A tryptophan sits on a strand of the target, a Nudix hydrolase domain-containing protein from Bacillota, near acidic loops and a patch of phenylalanines. A 78-residue minibinder pairs one of its own strands with that strand and lays helices over the neighboring surface. Every structure and every verdict on binding here comes from computation, not experiment.

Target sequence: MQRVDVVYALIYDSEKDKILMVHNVEQNVWSLPGGAVEKGETLEQALVREVKEETGLNAVTGGLVAINEKFFEKQGNHALLFTFQANVVTGKLGAEDEGEISAIEWVDRKIANERFPFYDGGFEPLLEVAIPYKFQPETK

Starting binder: PQYIRATSEEDEERLIRESSGKEVVIIYVDDDGNERVIYPLSNSPEARARRARRRARRQGYSEIQRYILAHFFGDFDF

Predicted complex (target, then binder):
């Protein structure tokens, strides 16, 4: 099986208790901003790129909050999906990839859980814990 | 694209219906100040063609994300 890495960005507004979601046109599915890690990218680079493409926001990664794993046996793929905290630095909502994204919306955790029932126990545990992520640079 | 601000959720629903497939961006800001942005153009024949061309160019990575969304949520038919 060939490994495929996917990243998702949990962008949470703690003052309003809202999670940012995007609507994926082809699948007709709401999800966190995210997508496949491309050749040569770190997880952080893929996350920042996908957030910018799908929401127009410039974000930085925080800690890792979930890992999901699935075998897609018919496709011959072994998927690892990494969900990170992501904090908005700048930008205004506006998809650069509007052919793929039909809507961007801040939603409460109840709606988020209904739309993206991906995590065991829903989104609530992800809001309470994070572990450090670091890309280890090469030594000179 | 033409940016149109909806004045209520009812107005937003009407604008979505009237703008389907058009080069319009609909923006609604709710009572809490939360922004929602909608792209009615994403369902146009041209948008579908652009997605098909982009998929052909970006083979592998874009297809796997599509599989993930389809298989996790397509298998959860309610």
């Amino acid at each position: 099986m060939q490994r495929v890495d996917v990243v998702y960005a949990l962008i949470y507004d703690s003052e309003k208790d809202k999670i940012l979601m995007v609507h994926n046109v082809e699948q007709n599915v709401w999800s966190l901003p995210g997508g496949a890690v491309e050749k040569g990218e770190t997880l952080e680079q893929a996350l920042v790129r996908e957030v910018k493409e799908e929401t127009g926001l410039n974000a930085v990664t925080g800690g890792l909050v979930a890992i999901n794993e699935k075998f897609f046996e018919k496709q011959g793929n072994h998927a690892l999906l990494f969900t990170f905290q992501a904090n908005v630095v700048t930008g205004k909502l506006g998809a650069e990839d509007e052919g793929e994204i039909s809507a961007i919306e801040w939603v409460d955790r109840k709606i988020a859980n209904e739309r993206f029932p991906f995590y065991d126990g829903g989104f609530e545990p992800l809001l309470e814990v994070a572990i450090p992520y670091k890309f280890q640079p090469e030594t000179k | 694209p033409q940016y149109i601000r909806a004045t209520s959720e009812e107005d937003e629903e009407r604008l979505i219906r009237e703008s389907s497939g058009k080069e319009v961006v609909i923006i609604y800001v709710d009572d809490d100040g939360n922004e929602r942005v909608i792209y009615p153009l994403s369902n146009s024949p041209e948008a579908r063609a652009r997605r098909a061309r982009r998929r052909a160019r970006r083979q592998g990575y874009s297809e796997i994300q599509r599989y993930i969304l389809a298989h996790f949520f397509g298998d959860f038919d309610f």

Each trial edits the working design, the best binder so far, and is compared with it.

## Trial 1: Y67H and F73M

What happens when Y67H and F73M replace binder Tyr67, which rests on target Gln75, and Phe73, which lies against target Val29 and Phe116?

The variant ranks lower and is dropped. No reliable pose emerges, so there are no new contacts to read. Trading large aromatic side chains for smaller or more flexible ones may loosen the packing, but neither edit can be singled out.

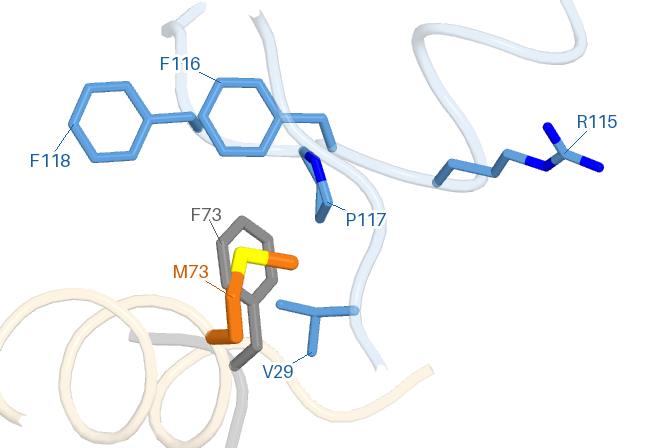
F73M near Val29, Phe116 and Phe118, with the old side chain gray, the new one orange and target residues blue. The close-ups each come from a single predicted structure, whose polar contacts are dashed; the discussion ignores those that don't recur across predictions.

## Trial 2: G33P and R58Q

Binder Gly33 grazes target Lys16, and Arg58 has no lasting partner. How do G33P and R58Q fare?

The pair is expected to reduce affinity and is set aside. The model finds no dependable placement. Proline restricts the backbone and lacks an amide hydrogen, so it may distort the pairing strand, though the lost charge at position 58 could also contribute.

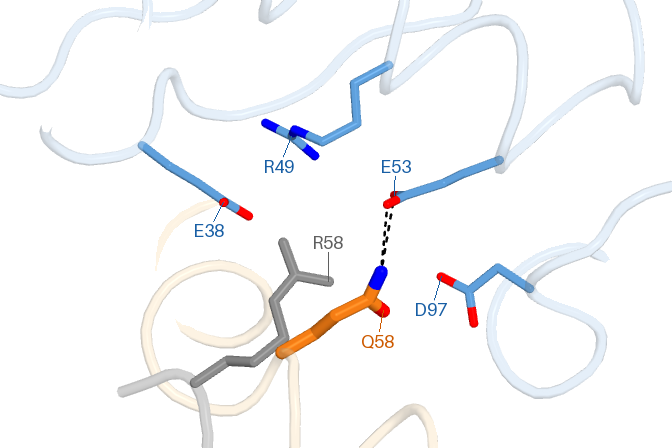
R58Q with target Glu38, Arg49, Glu53 and Asp97.

## Trial 3: N34E and F73L

What follows from N34E and F73L, given that binder Asn34 leans on target Lys18 and Trp106, and Phe73 on Val29 and Phe116?

This is expected to be a weaker binder, so the starting design stays. Its pose is too uncertain to interpret, leaving it open whether the new charge, the lost ring or their combination is responsible.

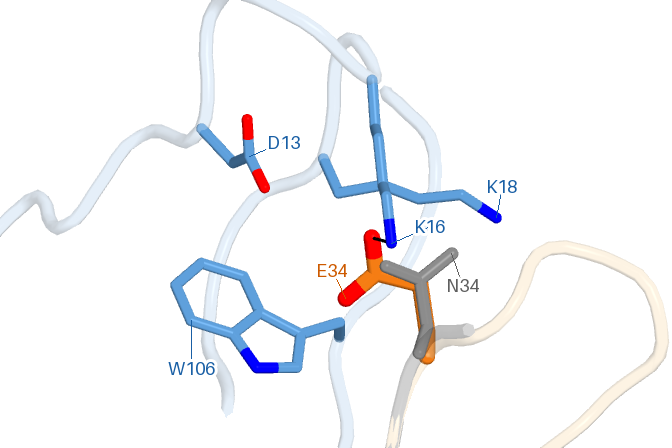
N34E with target Asp13, Lys16, Lys18 and Trp106.

## Trial 4: N34T and I64V

Binder Asn34 touches target Lys18 and Trp106, while Ile64 touches Val4 and Asn77. What do N34T and I64V do?

The ranking is essentially unchanged, and neither edit is kept. Thr34 retains only Trp106, and Val64 only Val4. The lost contacts may be minor, or the two edits may offset each other.

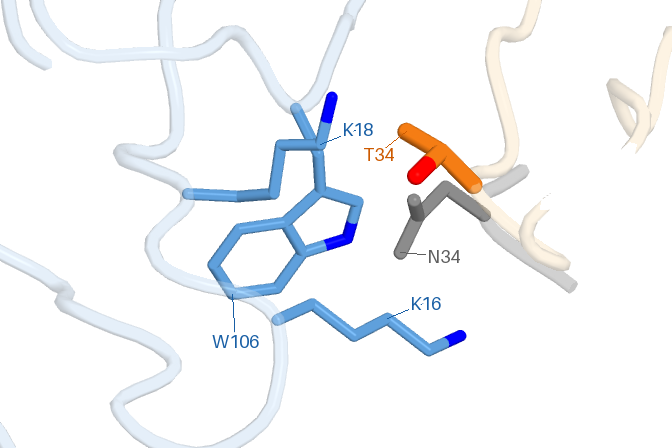
N34T with target Lys16, Lys18 and Trp106.

## Trial 5: R54E

Binder Arg54 forms salt bridges with target Asp97 and Glu100. What does reversing its charge with R54E do?

Predicted affinity holds about steady, and the edit is not adopted. Glu54 has no regular partner, but binder Arg58 now pairs with Glu100. Nearby arginines can apparently cover for one another along this acidic loop.

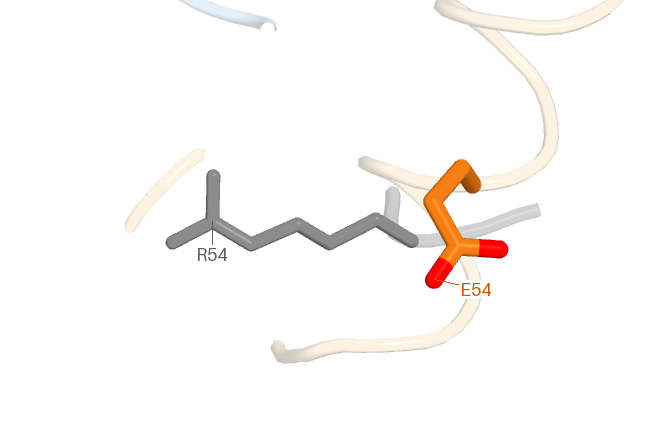
R54E, with the old binder laid onto the new pose and no target residue close enough to draw.

## Trial 6: R51L

How does R51L fare, when binder Arg51 lies along target Val25, Glu26, Gly99 and Glu100, with a salt bridge to Glu26 and a hydrogen bond to the Gly99 backbone?

It ranks about level, so Arg51 stays. Leu51 keeps the packing on Gly99 and Glu100 without the polar bonds. Those bonds probably add little net benefit, as is common where water competes for charged groups.

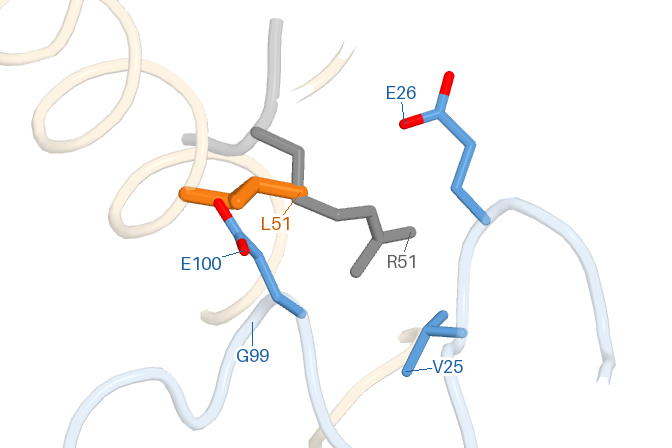
R51L with target Val25, Glu26, Gly99 and Glu100.

## Trial 7: Q65E

Binder Gln65 hydrogen-bonds to the backbone of target Gly34 and rests on Gly35. What comes of Q65E?

No clear change in affinity is expected, and the working design stands. Glu65 sits against Gly35 and Ala36 and bonds to the Ala36 backbone, but it also approaches target Glu50. The added packing and the repulsion may roughly cancel.

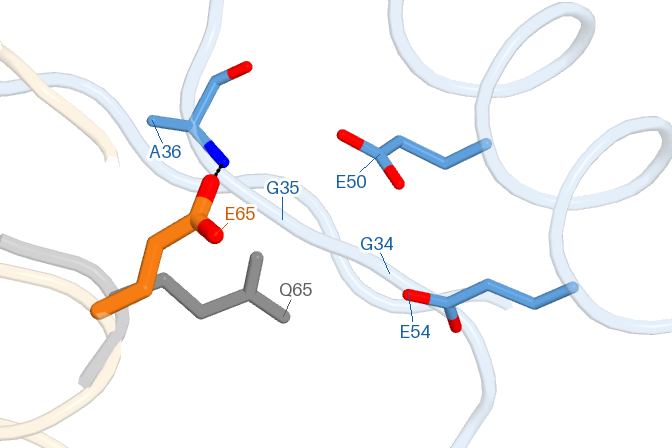
Q65E with target Gly34, Gly35, Ala36 and Glu50.

## Trial 8: R58Y

Binder Arg58, in a loop, makes no consistent contact with the target. What does R58Y change?

The variant ranks much the same and is not retained. Tyr58 finds no stable partner either, suggesting that this position contributes little in the present pose.

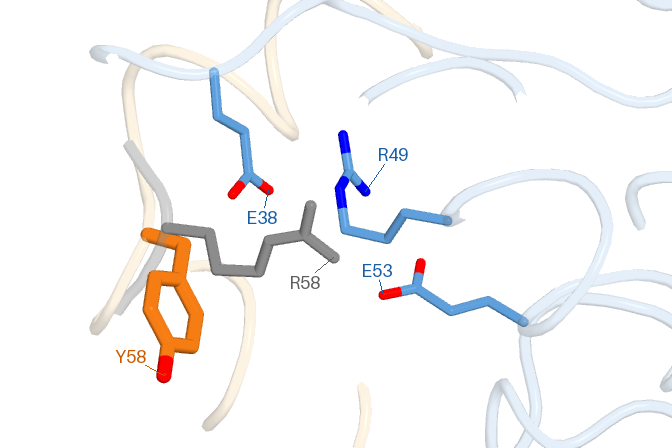
R58Y with target Glu38, Arg49 and Glu53.

## Trial 9: N34Y and I64M

What if N34Y and I64M replace binder Asn34, beside target Lys18 and Trp106, and Ile64, beside Val4 and Asn77?

The result is expected to be a comparable binder, and both edits are left behind. Tyr34 keeps the old partners, reaches Lys16 and hydrogen-bonds to Asp13. Met64 holds Asn77 but gives up Val4, which binder Ile68 picks up. A wider spread of contacts does not by itself raise the ranking.

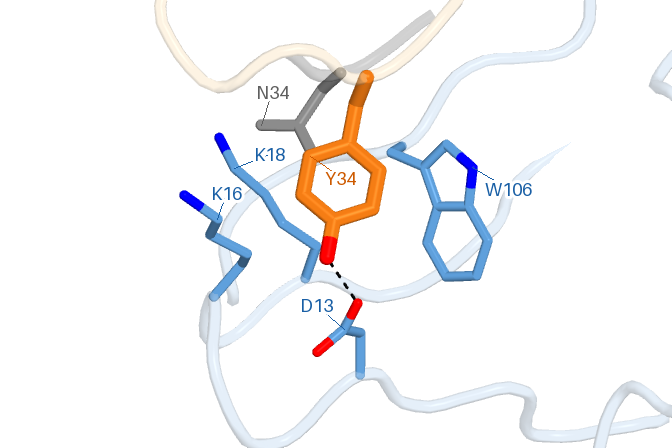
N34Y with target Asp13, Lys16, Lys18 and Trp106.

## Trial 10: L69Y

Binder Leu69 nestles against target Asn24 and Gln27. How does L69Y affect the design?

Predicted affinity hardly moves, so Leu69 remains. Tyr69 leans on target Val29 instead, apparently exchanging one modest contact patch for another.

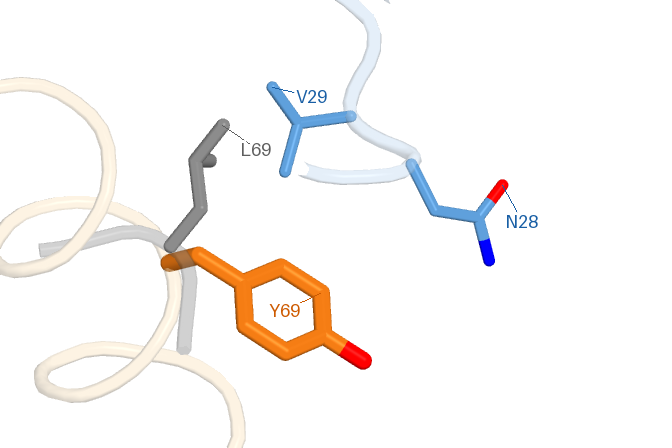
L69Y with target Asn28 and Val29, the old binder laid onto the new pose.

## Trial 11: Q65M

What does Q65M do in place of binder Gln65, with its hydrogen bond to the target Gly34 backbone and its contact with Gly35?

The two designs rank alike, and the edit goes no further. Met65 loses the bond but packs against Val6, Gly35 and Ala36. Nonpolar contact seems an even trade for the polar one.

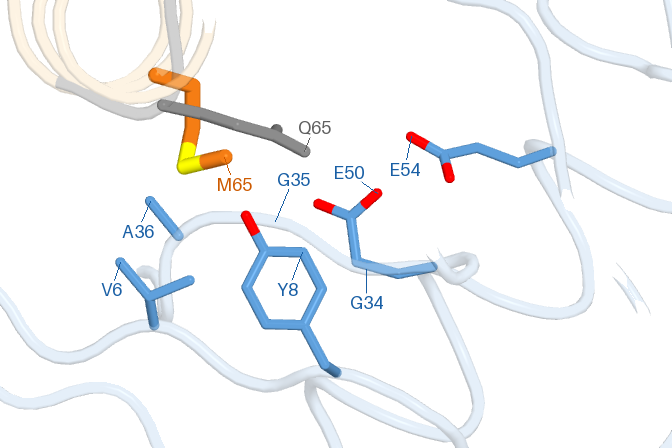
Q65M with target Val6, Gly34, Gly35 and Ala36.

## Trial 12: E35P and Q65S

Binder Glu35 lies on target Leu93, and Gln65 meets Gly34 and Gly35. What is the effect of E35P with Q65S?

Affinity is expected to stay similar, and the starting design is still the working design. Pro35 preserves the Leu93 contact, while Ser65 bonds to the Ala36 backbone. Position 65 appears to accept side chains of quite different size and polarity.

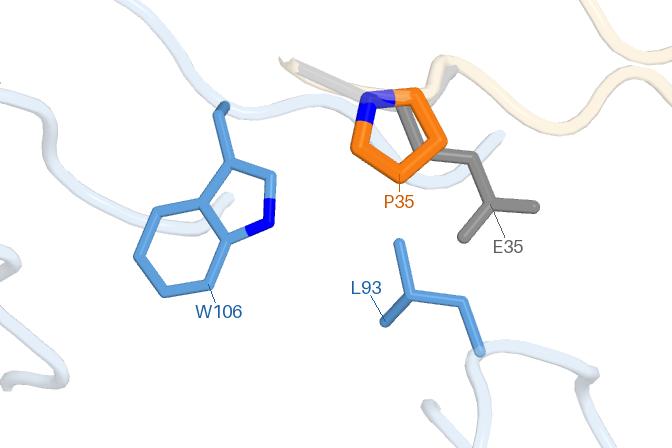
E35P with target Leu93 and Trp106.

## Trial 13: Y39I

Binder Tyr39 covers target Gly94, Ala95, Ser102 and Ile104, hydrogen-bonds to the Ala95 backbone and pairs backbone to backbone with Ser102. How does Y39I fare?

It is expected to enhance affinity and becomes the working design. Ile39 gives up the Ala95 bond but keeps the Ser102 pairing and the packing on Gly94, Ala95 and Ile104. Elsewhere, binder Tyr3 reaches target Lys92 and Leu93, and Asn34 now hydrogen-bonds to Lys18. Isoleucine's branched side chain favors strands and may seat this one better against its nonpolar neighbors.

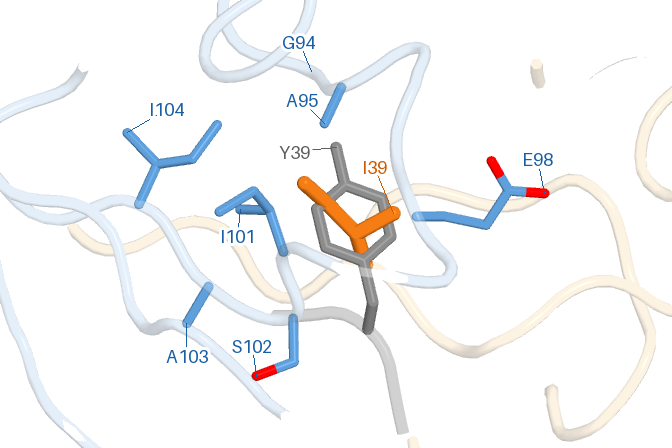
Y39I with target Gly94, Ala95, Ser102 and Ile104.

## Trial 14: F73I

In the working design, binder Phe73 sits against target Phe116 and Phe118. What does F73I do there?

It ranks on a par, so Phe73 stays. Ile73 touches the same rings, suggesting that nonpolar bulk can serve without being aromatic. Methionine and leucine appeared here in lower-ranked variants, but each came with a second edit and in the earlier design.

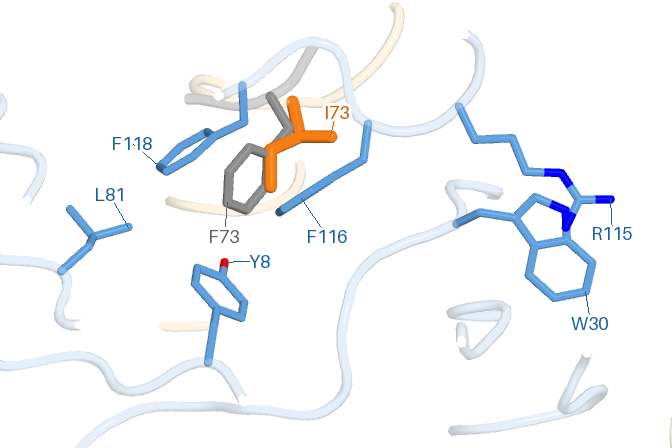
F73I with target Leu81, Phe116 and Phe118.

## Trial 15: N34T

Binder Asn34 now hydrogen-bonds to target Lys18. What happens with N34T alone?

The variant is expected to be a stronger binder and is carried forward with Y39I. The pose shifts, and Thr34 rests on Trp106. Binder Asp32 gains a backbone hydrogen bond with target Lys16, and Val37 packs against Ile104, although the Tyr3 contacts and the backbone pairing of Glu35 with Trp106 disappear. Threonine's preference for strands may help. The same edit brought no gain in trial 4, with I64V and without Y39I, so its value seems to depend on context.

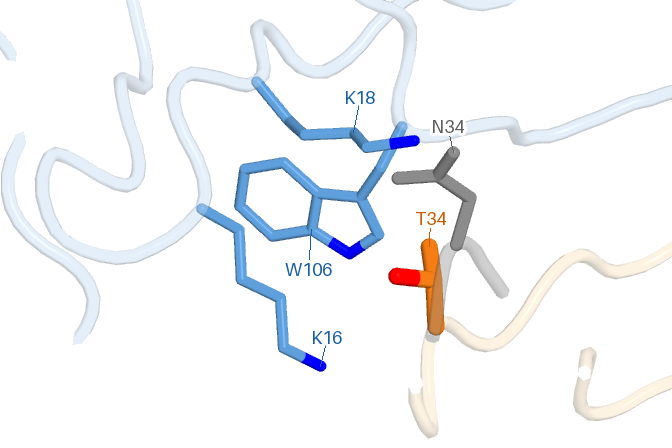
N34T with target Lys16, Lys18 and Trp106, the old binder laid onto the new pose.

## Trial 16: R48L and L69I

Binder Arg48 lies against target Glu26, and Leu69 against Asn24. What do R48L and L69I bring?

The pair ranks far lower and is discarded. In a shifted pose, Leu48 has no lasting contact and Ile69 only brushes Tyr8 and Val29. Binder Asn43 also loses target Val25, and Leu41 loses Glu100. A looser hold on these loops may explain the drop, but it cannot be assigned to one edit.

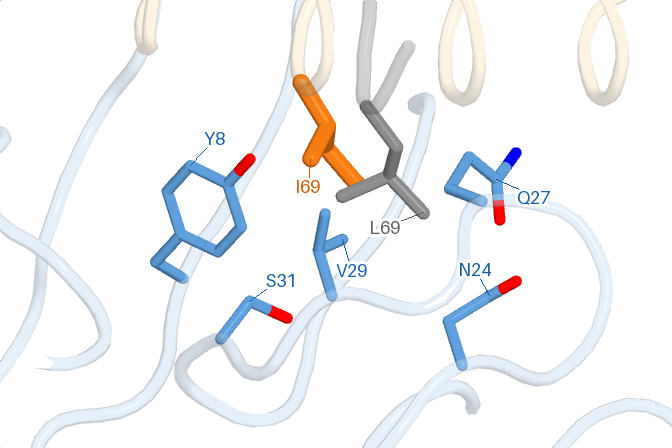
L69I with target Tyr8, Asn24, Gln27 and Val29.

## Trial 17: E23R and I68V

What comes of E23R and I68V, where binder Glu23 has no regular partner and Ile68 touches the target's Phe72?

Together they are expected to enhance affinity, and both join the working design. Arg23 forms salt bridges with target Asp97 and Glu98, while Val68 keeps Phe72 and adds Val4. A positive charge suits that acidic loop, and the smaller valine may let its helix settle differently. Their separate contributions are unknown.

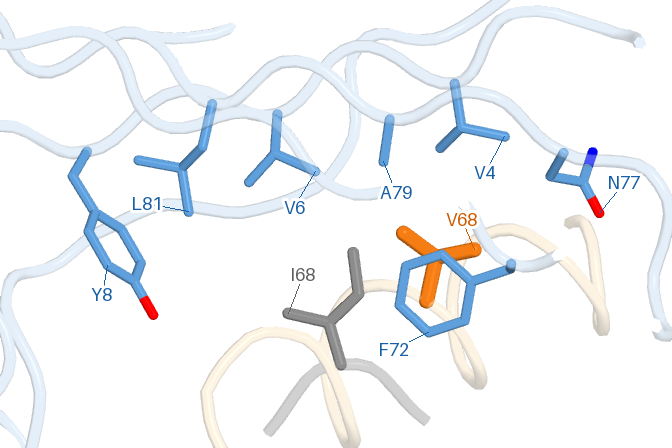
I68V with target Val4, Val6 and Phe72.

## Trial 18: F73N

Binder Phe73 now fits among target Asn68, Leu81, Phe116 and Phe118. How does F73N fare?

It is expected to reduce affinity sharply and is not kept. The pose moves, and Asn73 holds none of those contacts. Since isoleucine was tolerated earlier, the likely cause is a small polar amide replacing nonpolar bulk at a largely hydrophobic patch.

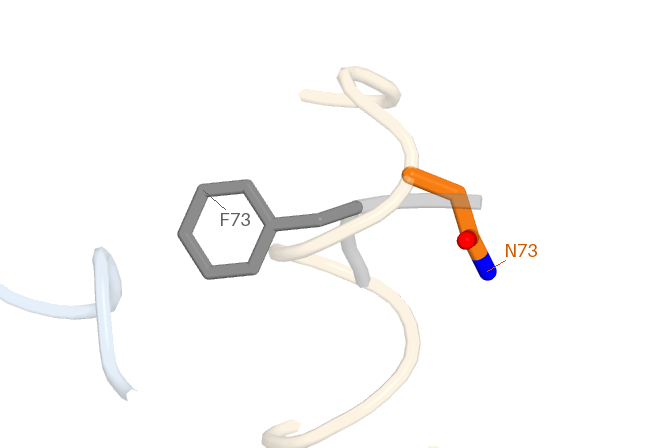
F73N, with the old binder laid onto the new pose and no target residue near enough to draw.

## The final design

The best design comes from trial 17 and carries E23R, N34T, Y39I and I68V. It ranks far higher than the start, and its interface is predicted with confidence.

Final binder: PQYIRATSEEDEERLIRESSGKRVVIIYVDDDGTERVIIPLSNSPEARARRARRRARRQGYSEIQRYVLAHFFGDFDF

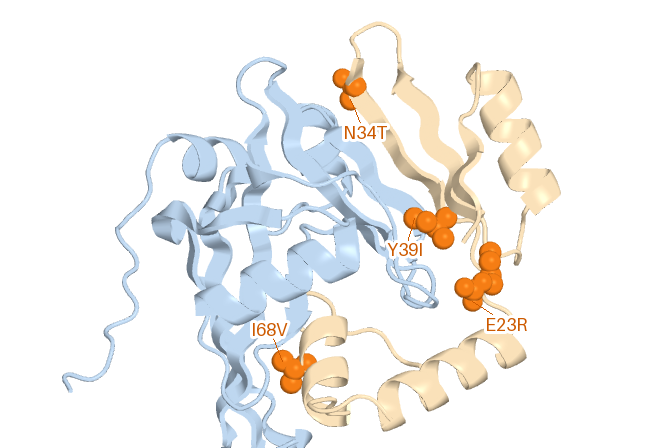
The whole final complex, with the target pale blue, the binder pale orange and the side chains that differ from the start as orange spheres.

## What this target wants

The predictions favor a binder strand whose positions 37 and 39 pair with the backbone of target Ile104 and Ser102. Compact, branched side chains suit it: isoleucine at 39 beside Ala95 and, in that setting, threonine at 34 on Trp106.

They also favor nonpolar bulk at binder position 73, either phenylalanine or isoleucine, against target Phe116 and Phe118. Nearby, binder Phe72 packs on target Lys70, Ala79 and Leu81, and Val68 on target Val4 and Phe72.

Arginines complement the target's Glu26, Asp97, Glu98 and Glu100. Arg23 arrives in a favored pair with Val68, while Arg51, Arg54 and Arg58 were each replaceable in the starting design, as was Gln65.

The clearest things to avoid are a small polar residue at 73 and the combination of R48L with L69I. The pairs Y67H with F73M, G33P with R58Q, and N34E with F73L are also disfavored, though the predictions do not show which member of each is at fault.